# Mutational analysis of a minibinder against a Nitrosopumilus HPt domain

The target was an HPt domain-containing protein from the archaeon Nitrosopumilus. Its site was a mostly helical surface, addressed by a 94-residue minibinder.

Target sequence: MSDEFLAVATREIGEDLAGLEAIFTICKNDRDVISNADNFQKHTHKIRGLAPMMGKASLGKISGSLDTLLKTVLPGNDVDGIFDLLSEILPFMKSLMADDACDFLAVEEKISKIQNVSN

Starting binder sequence: NSNITFKEAVDEVVEILEEMKSLLEDQGLYDDAQDVEFYIQFLRKFKKVGSEEPGLRDLYKIIKNLIEIYKGADVPEPIRKLKELKEEIKERLQ

Predicted starting complex, target first:
Amino acid sequence: MSDEFLAVATREIGEDLAGLEAIFTICKNDRDVISNADNFQKHTHKIRGLAPMMGKASLGKISGSLDTLLKTVLPGNDVDGIFDLLSEILPFMKSLMADDACDFLAVEEKISKIQNVSN
Amino acid sequence: NSNITFKEAVDEVVEILEEMKSLLEDQGLYDDAQDVEFYIQFLRKFKKVGSEEPGLRDLYKIIKNLIEIYKGADVPEPIRKLKELKEEIKERLQ
Repeated sequence: MSDEFLAVATREIGEDLAGLEAIFTICKNDRDVISNADNFQKHTHKIRGLAPMMGKASLGKISGSLDTLLKTVLPGNDVDGIFDLLSEILPFMKSLMADDACDFLAVEEKISKIQNVSN
Repeated sequence: NSNITFKEAVDEVVEILEEMKSLLEDQGLYDDAQDVEFYIQFLRKFKKVGSEEPGLRDLYKIIKNLIEIYKGADVPEPIRKLKELKEEIKERLQ
């Protein structure tokens, strides 16, 4: 990909990653995350859609798994452990933008465990 | 058309994606249609800054990725058009 493409891609995805961090910074616990799930989902949904086109398949997959989890909490379901999960996942997503060679499978498994416990 | 410009090629991809978005909406696949809308918005931004030959090479790769993403979806006409445009860009770059 050209420098011009990468500049636009990095700006678009970087803005959404920064949006996720900004929302997470105001959260203190699982309830705060659940209360903001819609706002988190707007960013995860966009990253999920955009990342595969840019060749960031792992970032797209992680964002999609988070997007699915966030849809689950929108009907008012409680999700234990989602705050701790996001504290780990958000820095990892930034790492995937820089280096797609990171092992994302262990991270996806953690997301799946939270979804299964939450109902 | 081995004479296609970068900006013309972007416009053609966007047109094909508008058709794809409409078909996905007709099928009730609104999340997939929203993804296509994000592609359209990105491509319009890229059109403003991309350069002629590097931009066409990027578009060639983008079209390959789009075909792969939607090969299992019920959108055969947009996929056919993407394949034709991909070959046109390839010929332009030779």

On the target, Phe5, Val8, Ala9, Leu50, Pro52, Met53 and Met54 formed a nonpolar patch beside Gly49. Around it lay the N-terminal Met1 and Ser2 and the polar side chains of Glu4, Glu12, His45, Lys46, Arg48 and Lys71. The starting binder covered this surface with its second and third helices.

All structures and outcomes were computed, so every statement about binding is a prediction and not a measurement. Each mutant was made from the running best and compared with it.

## 1. Tyr39→Trp/Gly50→His

Tyr39→Trp/Gly50→His was disfavored by the calculation. In binder helix 2, Tyr39 had hydrogen-bonded to the backbone of target Gly49 and rested against Met53. Tryptophan lay against target Gly49, Leu50 and Met53 but lacked that bond. In the binder loop, His50 gave up glycine's marginal contact with target Glu4, while binder Ser51 gained a hydrogen bond to it. Contacts with target His45 and Lys71 were also lost. Extra nonpolar contact may have been a poor exchange for the backbone bond, although the two mutations were not separated.

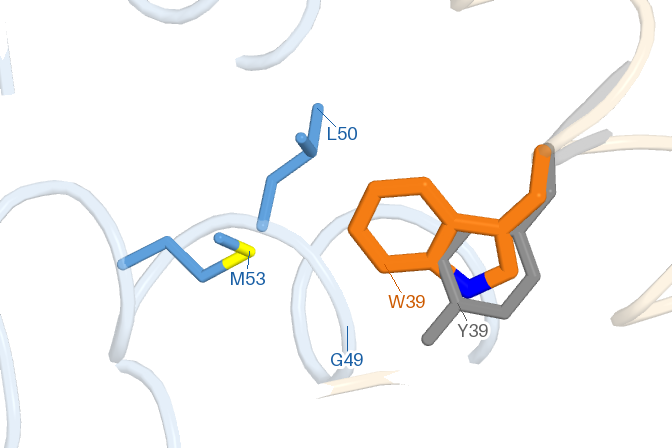
Tyr39→Trp near target Gly49, Leu50 and Met53, with the old binder laid onto the new pose (old side chain gray, new one orange, target residues blue). Dashes in these pictures mark polar contacts in a single prediction; the text follows the consensus of the predictions, so the two can differ.

## 2. Lys61→Glu

With Lys61→Glu, the modelled interface improved. This helix 3 position touched target Met1 both before and after, and binder Asp31 and Gln34 lost their contacts with target Lys71 and His45, so the contacts did not explain the gain. One possibility is that a negative charge suited the neighborhood of the target's amino terminus better than a positive one. This mutant became the running best.

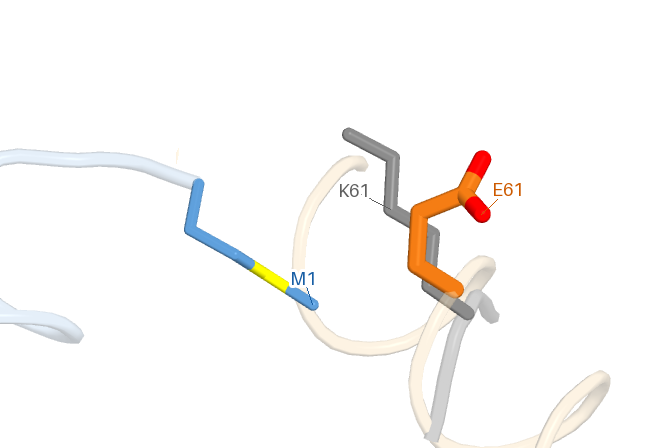
Lys61→Glu beside target Met1.

## 3. Lys45→Asn/Asn65→Leu

Lys45→Asn/Asn65→Leu was predicted to impair binding severely. In helix 2, binder Lys45 had lain along target Glu12 and formed a salt bridge with it, whereas the shorter, neutral asparagine offered only a hydrogen bond. In helix 3, Leu65 still touched target Met53, but its side chain could not reproduce the hydrogen bond from Asn65 to that residue's backbone. Binder Tyr39 also lost its bond to target Gly49. These polar losses plausibly acted together, and neither mutation could be blamed alone.

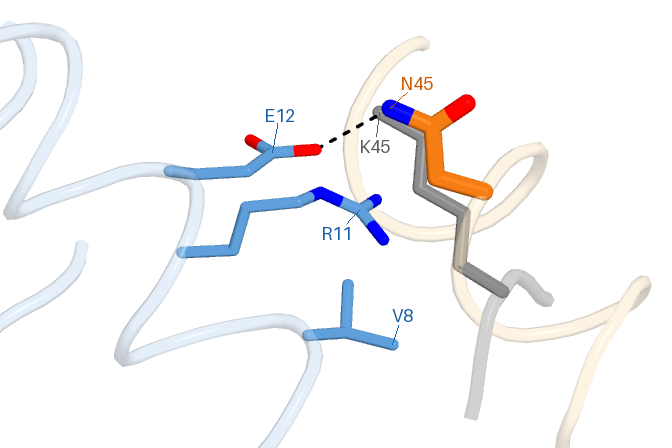
Lys45→Asn with target Val8, Arg11 and Glu12.

## 4. Asp35→Glu

The modelled interface deteriorated with Asp35→Glu. Like aspartate, glutamate at this helix 2 position formed a salt bridge with target Arg48 and touched Gly49. Some contacts were even gained elsewhere, including the salt bridge from binder Asp31 to target Lys71. The contacts therefore offered no clear cause, though the extra methylene group may have fitted less comfortably so close to the target helix.

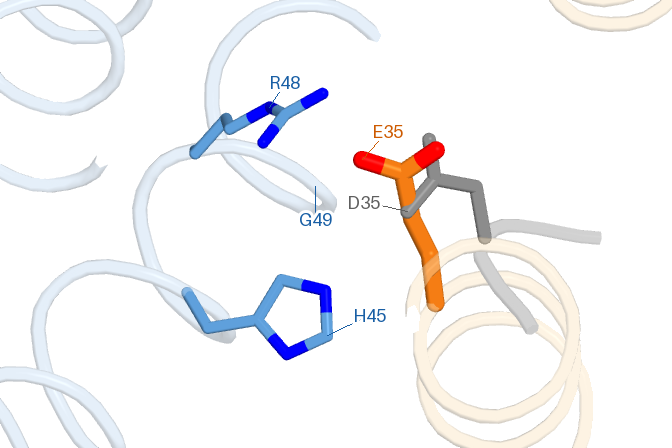
Asp35→Glu with target His45, Arg48 and Gly49.

## 5. Tyr39→Ile/Asn65→Val

The calculation disfavored Tyr39→Ile/Asn65→Val. Binder Ile39 retained contact only with target Met53, and binder Val65 merely grazed target Pro52. The hydrogen bonds to the target backbone at Gly49 and Met53 both disappeared, as expected for branched hydrocarbon side chains. The joint result suggested that this largely nonpolar surface still needed polar partners for its exposed backbone.

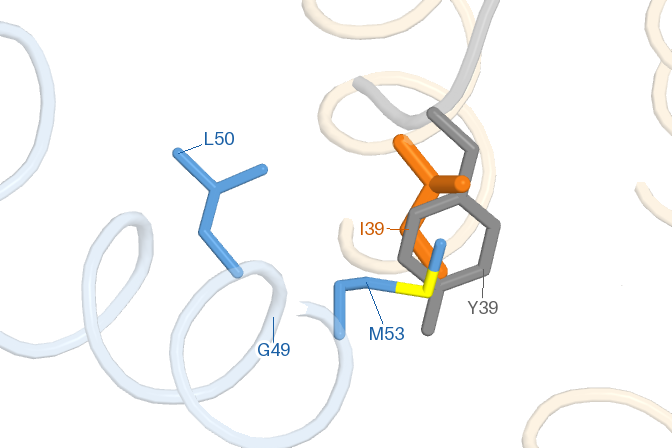
Tyr39→Ile with target Gly49, Leu50 and Met53.

## 6. Phe46→Leu

Phe46→Leu left predicted binding essentially unchanged. Leucine took over the contact that this helix 2 position made with target Phe5, which implied that an aliphatic side chain could serve here as well as an aromatic ring. The running best kept Phe46.

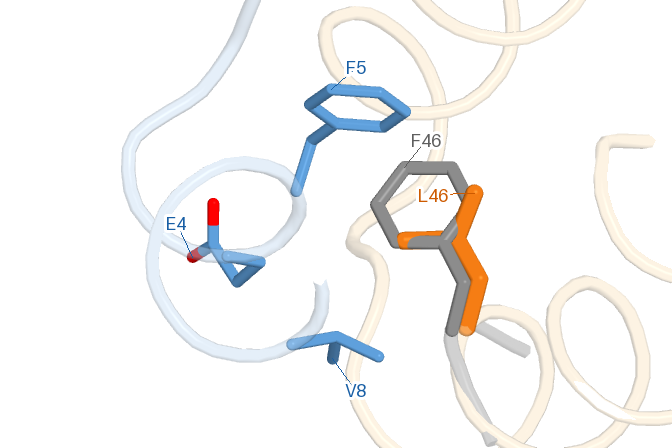
Phe46→Leu with target Glu4, Phe5 and Val8.

## 7. Gly50→Ala/Glu61→Asn

Gly50→Ala/Glu61→Asn was predicted to impair binding. Binder Ala50 brushed target Glu4 as glycine had, and binder Asn61 remained against target Met1, so the contacts gave no explanation. A cost from removing the negative charge at position 61 would agree with mutant 2, but replacing the flexible loop glycine could also have been responsible.

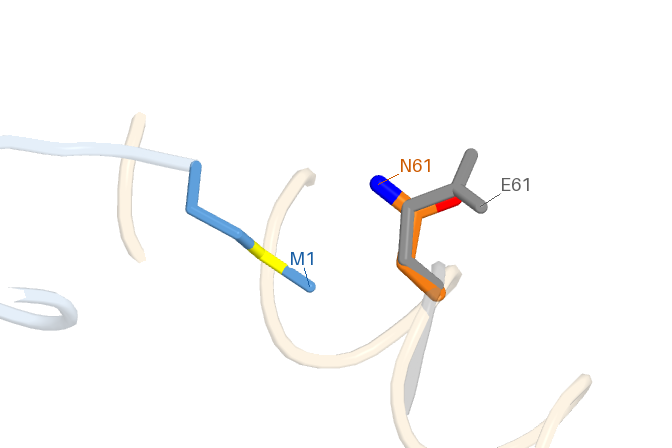
Glu61→Asn beside target Met1.

## 8. Tyr39→Met/Phe46→Lys

With Tyr39→Met/Phe46→Lys, the modelled interface deteriorated sharply. Binder Met39 touched target Met53 but made no bond to Gly49, and binder Lys46 brought a charged side chain against the nonpolar target residues Phe5 and Val8. The binder shifted, so that its Phe6 and Val10 reached target Phe5, while its Phe42 left target Met54 and its Lys45 lost the salt bridge to target Glu12. The missing backbone bond and the charge on a nonpolar patch may both have contributed.

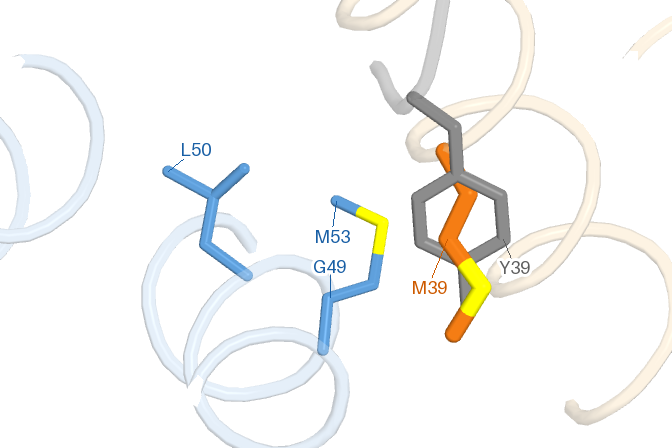
Tyr39→Met with target Gly49, Leu50 and Met53.

## 9. Ser51→Asn

The calculation was indifferent to Ser51→Asn. Serine in this binder loop had scarcely reached target Glu4, and the longer asparagine formed a hydrogen bond with it. A bond at the rim of an interface competes with water, which may be why it added so little. The mutation was not carried forward.

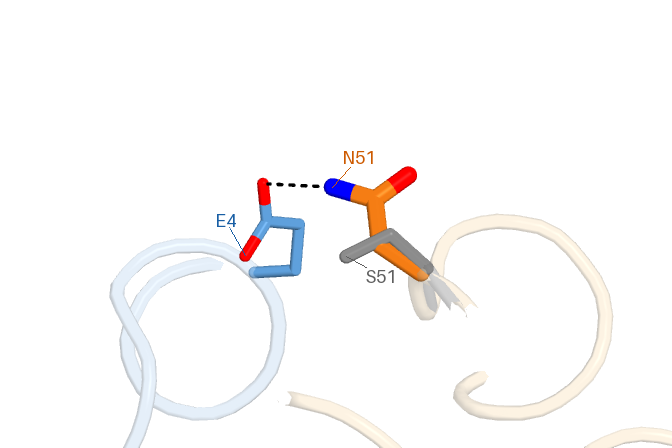
Ser51→Asn beside target Glu4.

## 10. Asp35→Ala

Asp35→Ala was disfavored by the calculation. Alanine lost both the salt bridge to target Arg48 and the contact with Gly49, making only a glancing contact with His45. Binder Phe38 and Tyr39 also came away from target Leu50, although binder Phe42 now reached it. Together with mutant 4, this suggested that both the charge and the short reach of aspartate mattered.

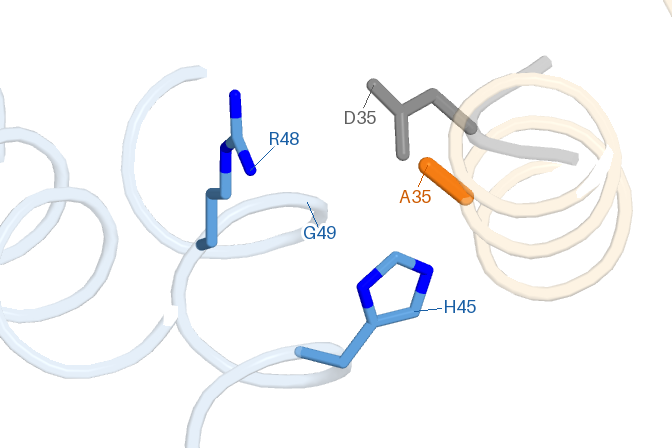
Asp35→Ala with target His45, Arg48 and Gly49.

## 11. Phe46→Gln/Pro54→Ala

A large impairment of binding was predicted for Phe46→Gln/Pro54→Ala. Binder Gln46 still lay against target Phe5, and Ala54 in binder helix 3 skimmed target Ser2 as proline had. Elsewhere, binder Asp58 gained a bond to the backbone of target Phe5, but helix 2 lost some packing against target Leu50, Met54 and Glu12. A need for a nonpolar residue at binder position 46 would fit the leucine, lysine and glutamine results, although the loss of proline was not tested separately.

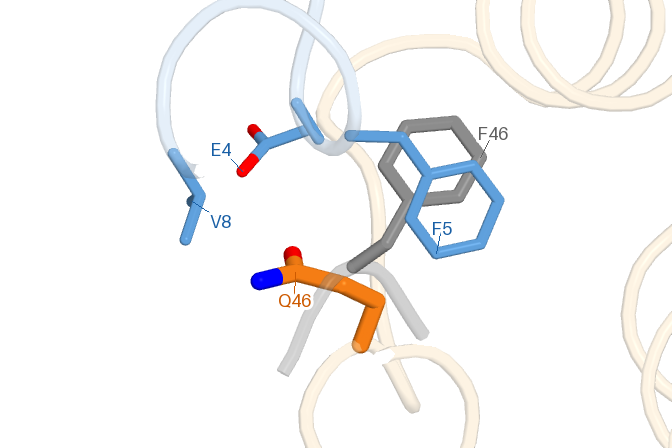
Phe46→Gln with target Glu4, Phe5 and Val8.

## 12. Asp35→Trp/Ile62→Trp

The calculation strongly disfavored Asp35→Trp/Ile62→Trp. The binder could not be placed reliably on the target, so its new contacts were unknown. Binder Asp35 had paired with target Arg48, and Ile62 in helix 3 had nestled against target Phe5 and Met53. Bulky indole rings at either or both positions may have kept the helices from seating.

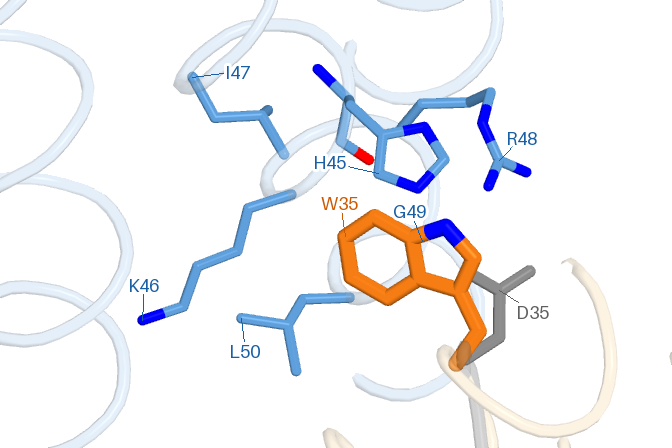
Asp35→Trp, with the mutant laid onto the earlier design's pose, beside target residues His45 to Leu50.

## 13. Tyr39→His

Tyr39→His was neither favored nor disfavored by the calculation. Histidine preserved the hydrogen bond to the backbone of target Gly49 and the packing against Gly49 and Met53, without reaching Leu50. Binder Asp31 and Gln34 regained their contacts with target Lys71 and His45. The large tyrosine ring thus appeared dispensable when a polar group still reached the backbone. The running best was unchanged.

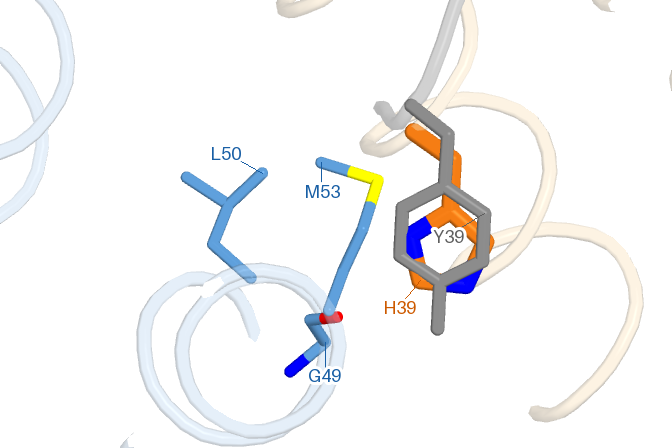
Tyr39→His with target Gly49, Leu50 and Met53.

## 14. Leu23→Glu/Tyr39→Gln

Leu23→Glu/Tyr39→Gln was predicted to improve binding greatly. Binder Gln39 kept the bond to the backbone of target Gly49 and the contact with Met53. Position 23, in binder helix 1, had no persistent target contact before or after. Meanwhile, binder Asp31 gained backbone hydrogen bonds with target His45 and Arg48 and recovered its salt bridge to Lys71.

The slimmer glutamine may have let helix 2 settle more closely while still satisfying the target backbone. An indirect contribution from Glu23 remained possible, since neither mutation was made alone. This mutant became the running best, carrying both mutations along with Glu61.

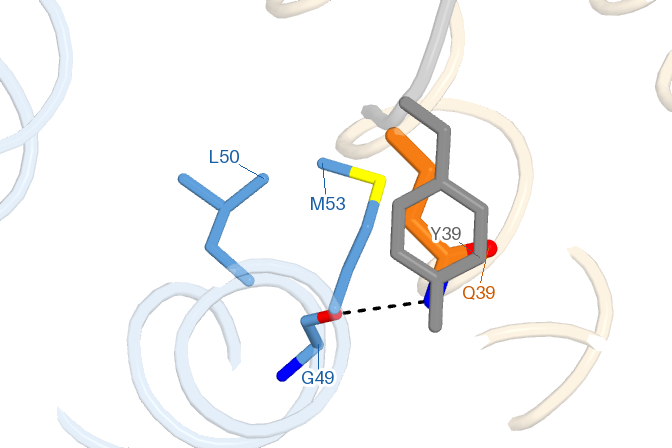
Tyr39→Gln with target Gly49, Leu50 and Met53.

## 15. Phe42→Tyr/Phe46→Leu

The modelled interface deteriorated with Phe42→Tyr/Phe46→Leu. Binder Phe42, in helix 2, had sat among target Phe5, Val8, Ala9, Glu12, Leu50, Met53 and Met54, and tyrosine kept these neighbors except Leu50. Binder Leu46 again touched target Phe5. Because Phe46→Leu had been neutral in an earlier background, Tyr42 was the likelier cause, perhaps because its hydroxyl was poorly accommodated in a mostly nonpolar pocket.

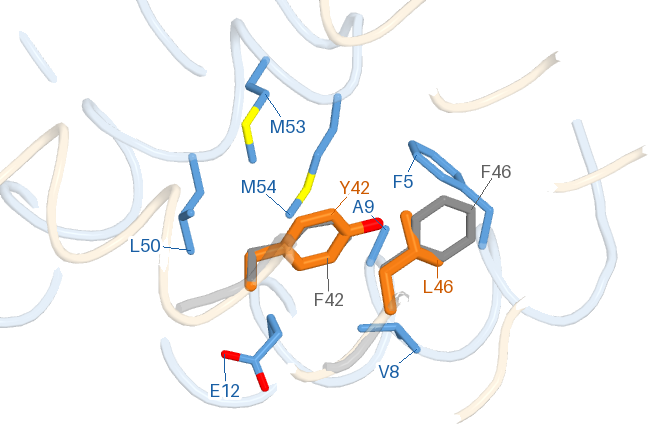
Phe42→Tyr/Phe46→Leu with target Phe5, Val8, Ala9, Glu12, Leu50, Met53 and Met54.

## 16. Asp31→Trp

Asp31→Trp made no appreciable difference to predicted binding. At this helix 2 position, tryptophan kept the packing and backbone hydrogen bond with target His45, but lost the bond with Arg48 and the salt bridge to Lys71. In exchange, it lay against target Asp67 and Lys71 and hydrogen-bonded to Asp67. The gains and losses apparently balanced, and the running best kept Asp31.

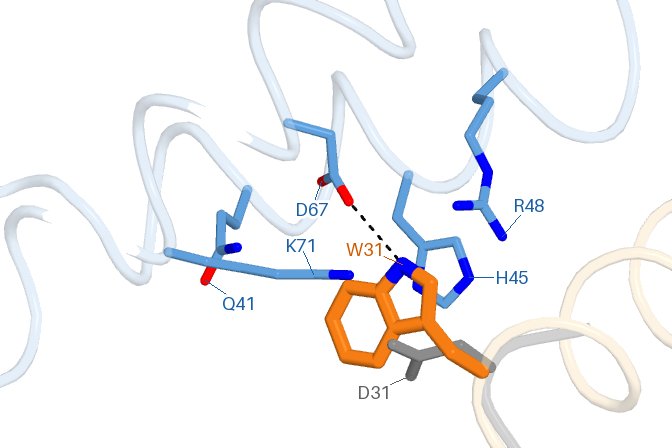
Asp31→Trp with target Gln41, His45, Arg48, Asp67 and Lys71.

## Final design and target preferences

The best design overall was mutant 14, which differed from the start by Leu23→Glu/Tyr39→Gln/Lys61→Glu. The calculation strongly favored it over the starting binder, and its interface was predicted with confidence.

Final binder sequence: NSNITFKEAVDEVVEILEEMKSELEDQGLYDDAQDVEFQIQFLRKFKKVGSEEPGLRDLYEIIKNLIEIYKGADVPEPIRKLKELKEEIKERLQ

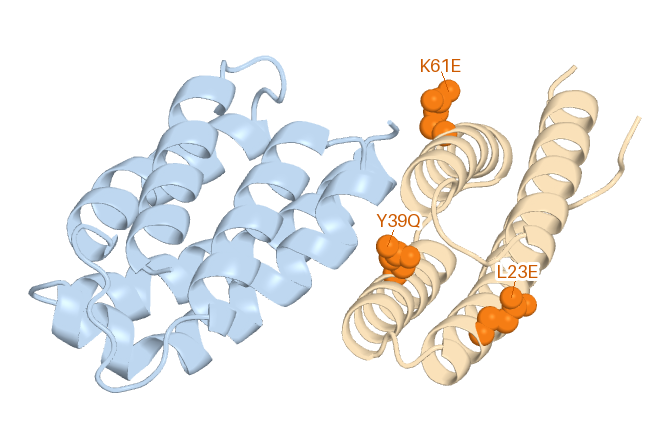
The whole final complex, with the target pale blue, the binder pale orange and the side chains that differ from the start as orange spheres.

The predictions favored a nonpolar center on the binder. Phe42 occupied the target's hydrophobic patch, flanked by Phe38 and by phenylalanine or leucine at position 46. From helix 3, Ile62, Leu66 and Ile69 gathered around target Met53.

Around this center, they favored polar side chains of suitable reach. Binder position 39 did best with a hydrogen-bond partner for the backbone of target Gly49: tyrosine, histidine or, in the best design and together with Glu23, glutamine. Binder Asn65 similarly engaged the backbone of target Met53. Binder Asp35 and Lys45 paired with target Arg48 and Glu12, while binder Asp58 and Glu61 met the target's N-terminal residues. Binder positions 31 and 51 tolerated the substitutions tried.

The predictions argued against lengthening or truncating binder Asp35. Less certainly, because the evidence came from double mutants, they also argued against losing the backbone bonds from positions 39 and 65 or the charge at 45, adding a hydroxyl at 42, placing a polar residue at 46, and crowding positions 35 and 62 with tryptophan.